Interviewer: The target is a metal-dependent transcriptional regulator from an Archaeoglobales archaeon, possibly just one domain of it. What is the site like?

Designer: It is a mostly helical surface of leucines and phenylalanines, with some charged and polar side chains. Nothing here is measured in a lab: every structure and outcome is a computed prediction.

Interviewer: The target sequence is: MREVYIRLAYKALKEGIEIVGPSYFSNKLGVSKPTAQEALIKLAEKNYGDYIPKKGFKLNREGIEKAKEITMKHRLMECLFYELGMSPEVACQEATRLEEHVSTELVTQLRLFFGDRKLCPCGNKIEEEFEDLEVEELEEGL

The starting design, an 81-residue minibinder, is: QEEEEEKEERELKMIEKSLNAQKELAQIIKEVSDNKDLVDKFAEFIEKFEEKLGKAFKGSSERVAELYYEMRDKLNKVANQ

Computed backbone of the complex, before any changes:
Amino acid sequence: MREVYIRLAYKALKEGIEIVGPSYFSNKLGVSKPTAQEALIKLAEKNYGDYIPKKGFKLNREGIEKAKEITMKHRLMECLFYELGMSPEVACQEATRLEEHVSTELVTQLRLFFGDRKLCPCGNKIEEEFEDLEVEELEEGL
Amino acid sequence: QEEEEEKEERELKMIEKSLNAQKELAQIIKEVSDNKDLVDKFAEFIEKFEEKLGKAFKGSSERVAELYYEMRDKLNKVANQ
């Protein structure tokens, strides 16, 4: 499962967009609309939301909880890569490539390494997004 | 006393698990990433980290924790520059 789809669906939800169509993801990821639609249908098949014909995908409660988990995993990897000297853009690209290969259990152990001092800015944009999620992400990232 | 010793043992186990997780992540990065600079930098960081902590694990538990957090803080300073 390309985890980027559920992460972006959650980002859209936080921006007030409850139902996101394939074109939203096509534009953001540079993939075809059919490719995006297939990925969204697969998320619905895994019970992370509902695919509504001609409208798009809507996260359910399980999907939101999964998306928070994946978002924190992504942010932790972005922070690590930024601290190793990657630009924010490269850190995001590599975190997106790697996130589906990294288990939640692995992320939990990496969390210990980062500690409170590592709930850190990686750049103004990344820091702002992380702070928007900090209360909910911290409750789930423990 | 006994509670403090158990807390230290738990901390050491958590540190060891964290090191193992970092080694696993390094392997995943090596296998999946197309960014050679990231692969090389993370492998170098982990190699240094493992070498220092491996020696410390043969010593005292206080030394292991000290070194672990020192290396974490050193990474933070590099990234903030």

How do they meet?

Designer: The binder's first helix lays L25, I28, I29 and V32 across target residues including F81, L98, H101 and L110. In the following loop, S33 hydrogen-bonds to target E94 and D34 forms a salt bridge with target R97. The second helix covers the area around target L84, and the third reaches target F113. Residues belong to the binder unless I call them the target's.

Interviewer: That is our working design. What happens with F42D and R72K?

Designer: Predicted affinity decreases sharply, and the candidate has no reliable placement. F42, in the second helix, rests against target L80 and L84, where aspartate would put a charge among hydrocarbons. That may matter more than the conservative substitution beside target F113 and F114, but the two are not separated.

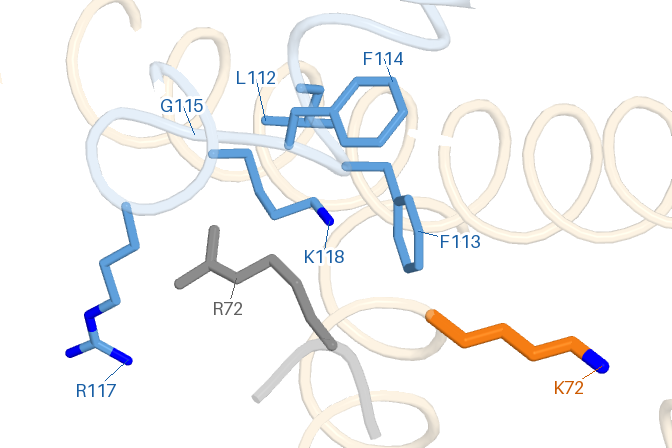
R72K near target F113 and F114, with the old side chain gray, the new one orange and target residues blue. In every panel, a dashed line is a polar contact in that particular model; only those that persist from model to model count as bonds in the text.

Interviewer: What about V32I, N35D and R72A?

Designer: This candidate is predicted to bind worse. The pose shifts, and position 32 trades target R97 and H101 for target F81 and M86. Loop position 35 lets go of target E94, and position 72 of target F113 and F114. E24 gains hydrogen bonds to target S103, but I28 and I29 lose hydrophobic contacts, perhaps a poor exchange.

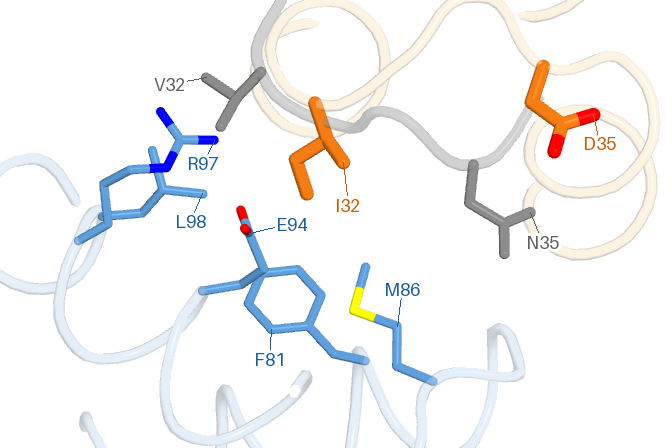
V32I and N35D with target F81, M86, E94, R97 and L98.

Interviewer: And N35V, R72A and N76G?

Designer: They come out far behind in the prediction, leaving the binding position uncertain. Valine replaces a polar neighbor of target E94, and alanine shortens the reach toward target F113 and F114. N76 only grazes target R117, but glycine could loosen the third helix.

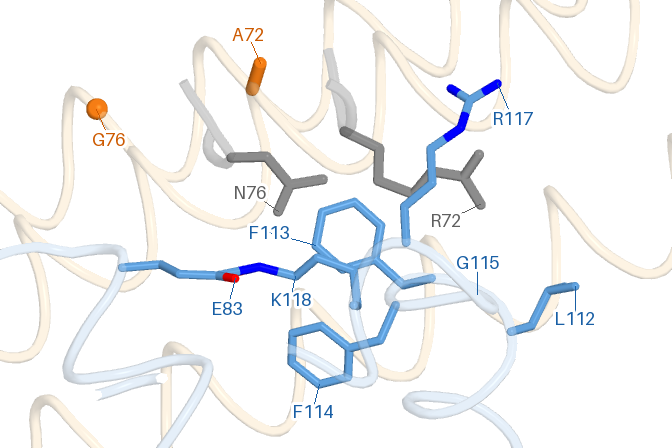
R72A and N76G near target F113, F114 and R117.

Interviewer: How do I28M, L38N and K41Q fare?

Designer: The calculation strongly disfavors them and settles on no clear arrangement. L38, in the second helix, nestles against target F81, M86 and E94, a largely oily spot that probably suits asparagine poorly. Altering I28 beside target H101 and V102, or the peripheral K41, may contribute.

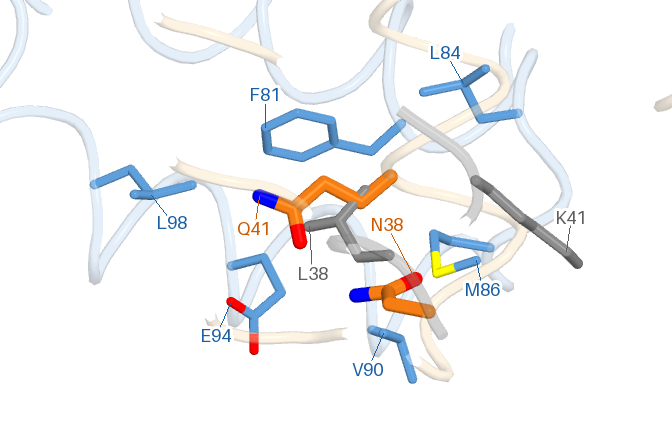
L38N and K41Q with target F81, L84, M86 and E94.

Interviewer: What do D37E, Y68E and V78Y do?

Designer: They are predicted to be harmless but no improvement, so the working design stays. The longer E37 reaches target M86 and Y78 leans on target E83, while positions 68 and 72 lose target F113. Gains may offset losses, or these third-helix contacts may matter little.

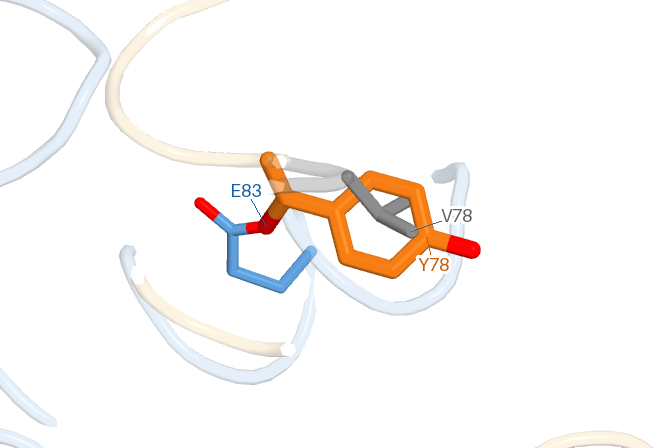
V78Y beside target E83.

Interviewer: What about K17R with I29F?

Designer: The pair is predicted to be very harmful, and no trustworthy pose emerges. K17 merely brushes target Q109, whereas I29 fits against target F81 and L98. Phenylalanine keeps that position hydrophobic, but its ring may be too bulky.

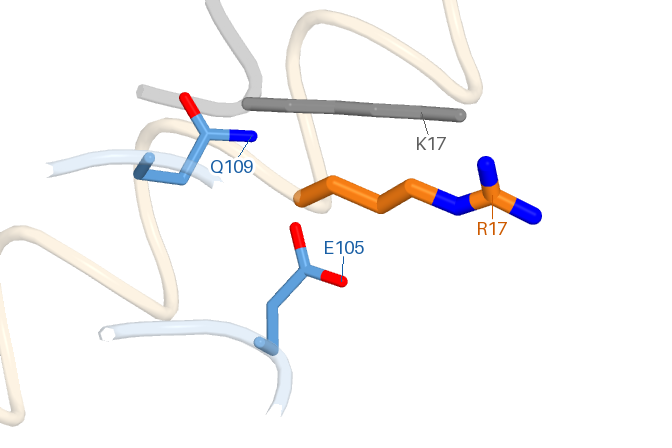
K17R near target E105 and Q109.

Interviewer: And M14I, D34Y and L38Y?

Designer: Predicted affinity is about unchanged, and the substitutions are not kept. The binder sits differently, with position 14 moving from target L112 to target G141 and L142. Y34 gives up the salt bridge, and Y38 lies against target L84 and M86. A large ring can evidently be accommodated at 38, at least in this other pose.

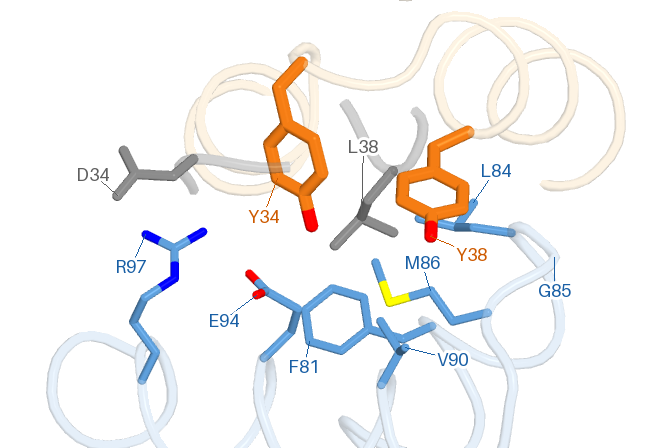
L38Y and D34Y with target L84, M86, E94 and R97.

Interviewer: How about M14L, S33Y and K41R?

Designer: This candidate is predicted to bind much worse and cannot be placed with confidence. The small loop residue S33 hydrogen-bonds to target E94, and tyrosine's hydroxyl probably sits too far out to replace it. The substitutions at 14, beside target L112, and at 41 are chemically milder.

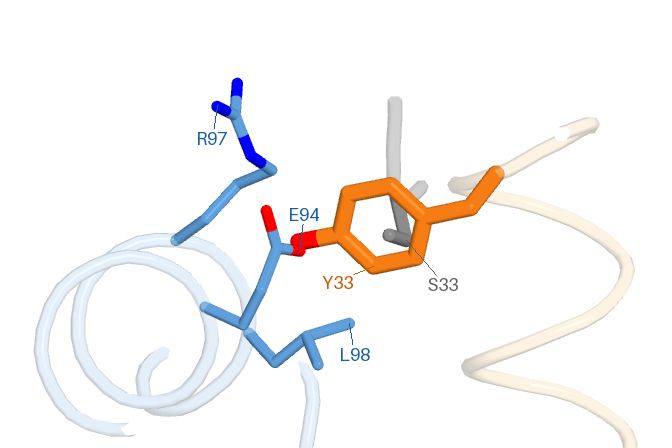
S33Y with target E94, R97 and L98.

Interviewer: What if S33Y comes with K17R?

Designer: That also falls far behind in the prediction, again without a dependable pose. The shared tyrosine strengthens the suspicion that the loop needs something small beside target E94, though S33Y is not isolated.

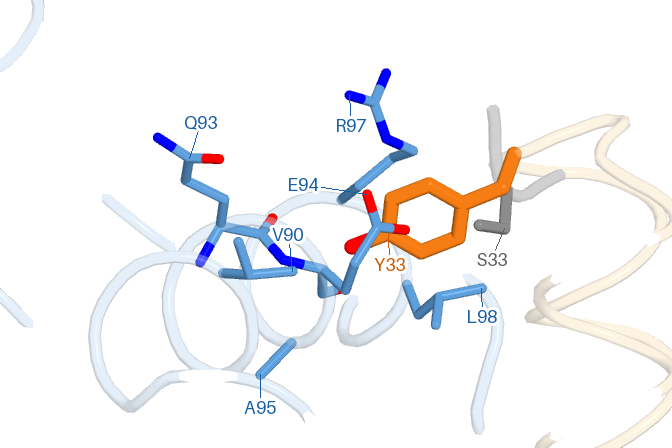
S33Y among target V90, Q93, E94 and R97.

Interviewer: What comes of L25K, F42L and Y68H?

Designer: Predicted affinity decreases greatly, and the new contacts are unresolved. Lysine brings charge to where L25 meets target L110. Leucine offers target L80 and L84 less surface than F42 does, and histidine changes the ring facing target F113. Any of these could contribute.

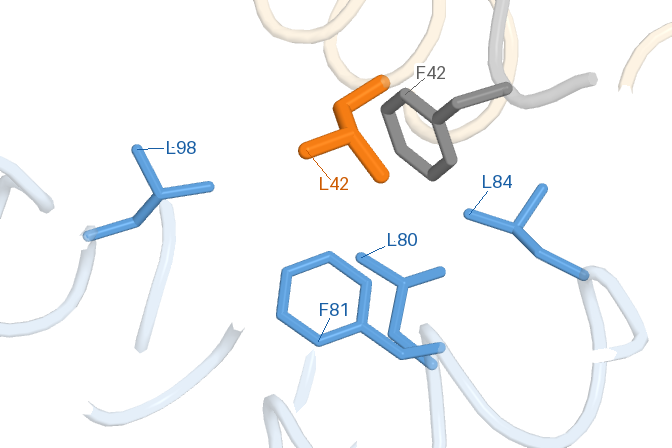
F42L with target L80, F81, L84 and L98.

Interviewer: And K17E with L25R?

Designer: They are heavily disfavored by the calculation, with no convincing fit. The charge reversal at 17 lies at the fringe, near target Q109. Position 25 again receives a positive charge, which suggests that its contact with target L110 needs to stay nonpolar.

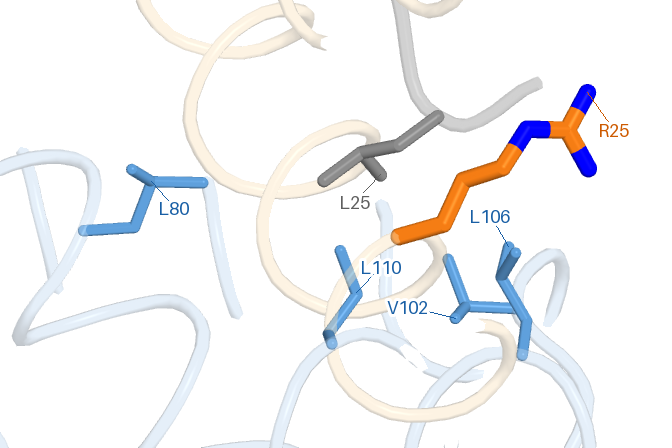
L25R with target L80, V102, L106 and L110.

Interviewer: What about F45A and L75V?

Designer: This candidate is predicted to bind better and becomes the working design. In the second helix, F45 touches target L84, whereas A45 meets target F113. In the third, shortening L75 removes its contacts with target E83 and F113. N35 also leaves target E94, and R72 leaves target F113. Those losses do not explain a gain. Smaller side chains may let the helices settle more comfortably on the target, but neither substitution can take the credit alone.

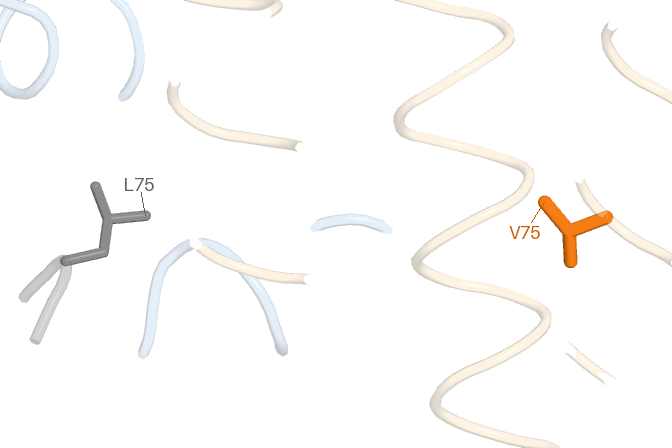
L75V, with no target residue near enough to draw.

Interviewer: From there, what do I28F, A45I and F49M do?

Designer: They are predicted to be very harmful, leaving the pose in doubt. I28 contacts target V102, while A45 and F49 both meet target F113. Extra bulk at 28 and 45 could crowd the interface, and methinine's flexible chain cannot reproduce the ring-to-ring contact at 49.

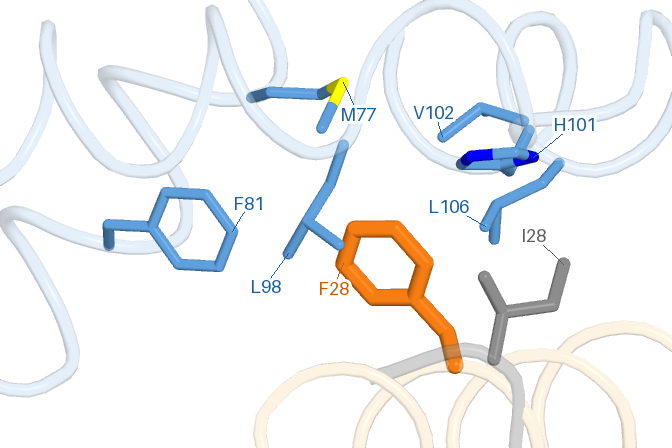
I28F with target F81, L98, H101 and V102.

Interviewer: How do A21Y, Q22I and L38V fare?

Designer: They come out far behind in the prediction, with no secure placement. In the first helix, A21 sits against target L110, where tyrosine may not fit, and Q22 meets target L110 and F113. Valine at 38 may fall short of target F81 and M86.

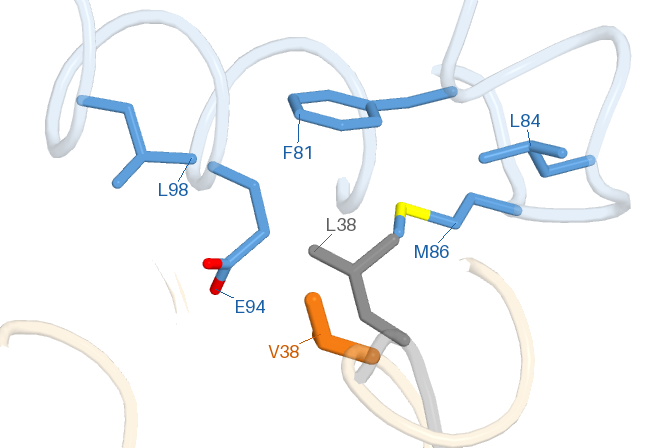
L38V with target F81, L84, M86 and E94.

Interviewer: And V32I, K41R and A56R?

Designer: Predicted affinity increases, and all three enter the working design. I32 keeps valine's contacts with target R97, L98 and H101 while offering more hydrophobic surface. R41 still lies against target L84 and adds a hydrogen bond to its backbone, a job that suits arginine's long, donor-rich side chain. M14 picks up target L112, and position 56 has no lasting contact before or after. V32I and K41R each appear in a disfavored candidate earlier, so their context seems to matter.

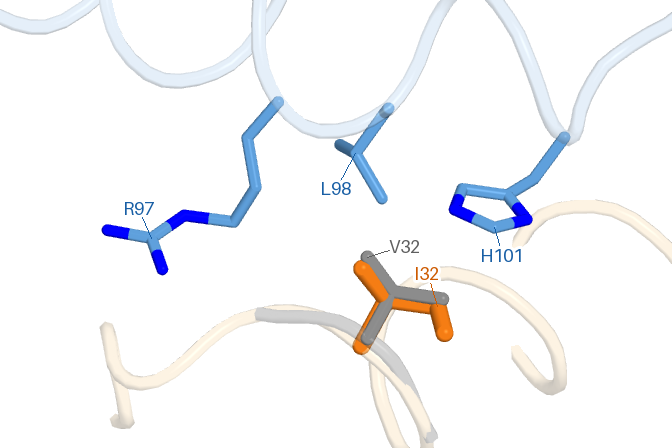
V32I with target R97, L98 and H101.

Interviewer: What happens with M14L and L38A?

Designer: The candidate is predicted to bind far worse, and its position is unclear. Alanine removes most of the side chain that meets target F81, M86 and E94, plausibly leaving a gap. M14L may also disturb the contact with target L112.

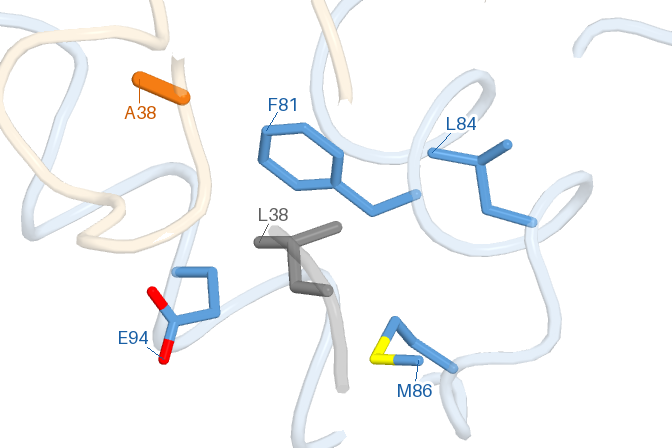
L38A with target F81, L84, M86 and E94.

Interviewer: What about I29F with K48R?

Designer: The calculation strongly disfavors the pair and yields no reliable complex. K48 has no persistent target partner, so suspicion again falls on a rigid ring crowding target F81 and L98 at position 29.

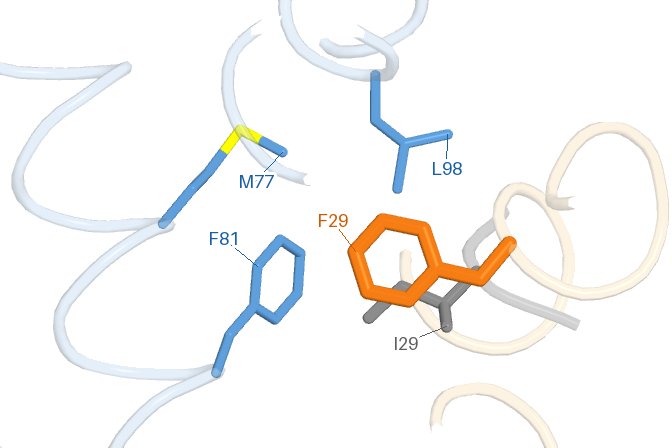
I29F with target M77, F81 and L98.

Interviewer: And K17R, A45F and K52F?

Designer: Predicted affinity decreases steeply. The restored F45 turns from target F113 back to target L84. Meanwhile R41 loses its packing against target L84, S18 loses target L112, and A21 loses target L106. Position 17 still only skims target Q109 and position 52 stays off the interface, so bulk at 45 is the likeliest cause, though not an isolated one.

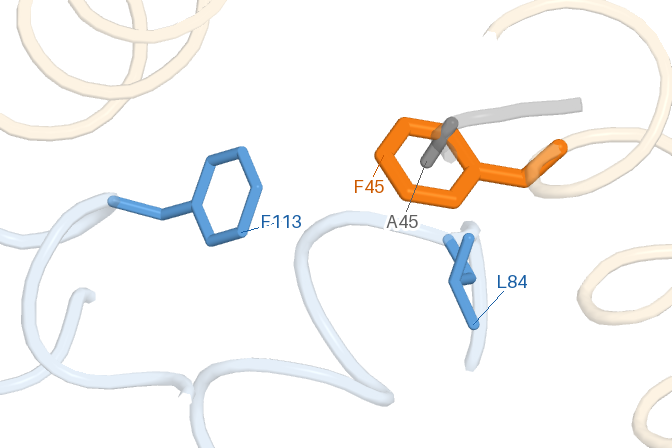
A45F with target L84 and F113.

Interviewer: Which design is best overall?

Designer: The one carrying V32I, K41R, F45A, A56R and L75V. It is predicted to bind far better than the start, with a confidently modelled interface. Its sequence is: QEEEEEKEERELKMIEKSLNAQKELAQIIKEISDNKDLVDRFAEAIEKFEEKLGKRFKGSSERVAELYYEMRDKVNKVANQ

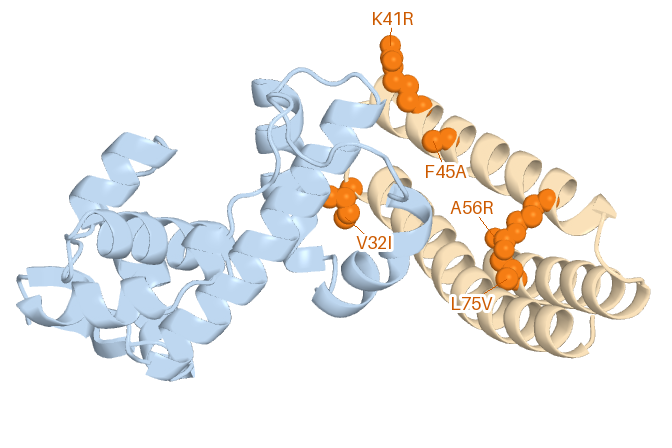
The final complex, with the target pale blue, the binder pale orange and side chains that differ from the start as orange spheres.

Interviewer: What does this target want from a binder?

Designer: The predictions favor a closely fitted hydrophobic face on the first two helices. L25 and I28 cover target V102, I29 and I32 meet target L98, L38 sits against target F81 and M86, and F42 and F49 both reach target F113. Alanine seems to suit 21 and 45, while M14 and I15 extend the face to target L112.

Polar contacts complete it: S33 with target E94, D34 with target R97, and S18 and R41 with the backbone of target Q109 and L84, respectively. The third helix's contacts appear dispensable.

The predictions disfavor candidates with charge at 25 or 42, a short or small polar side chain at 38, or added bulk at 21, 28, 29, 33 or 45. Because the substitutions come in groups, these are inferences, but they suggest that a side chain's size matters here alongside its hydrophobicity.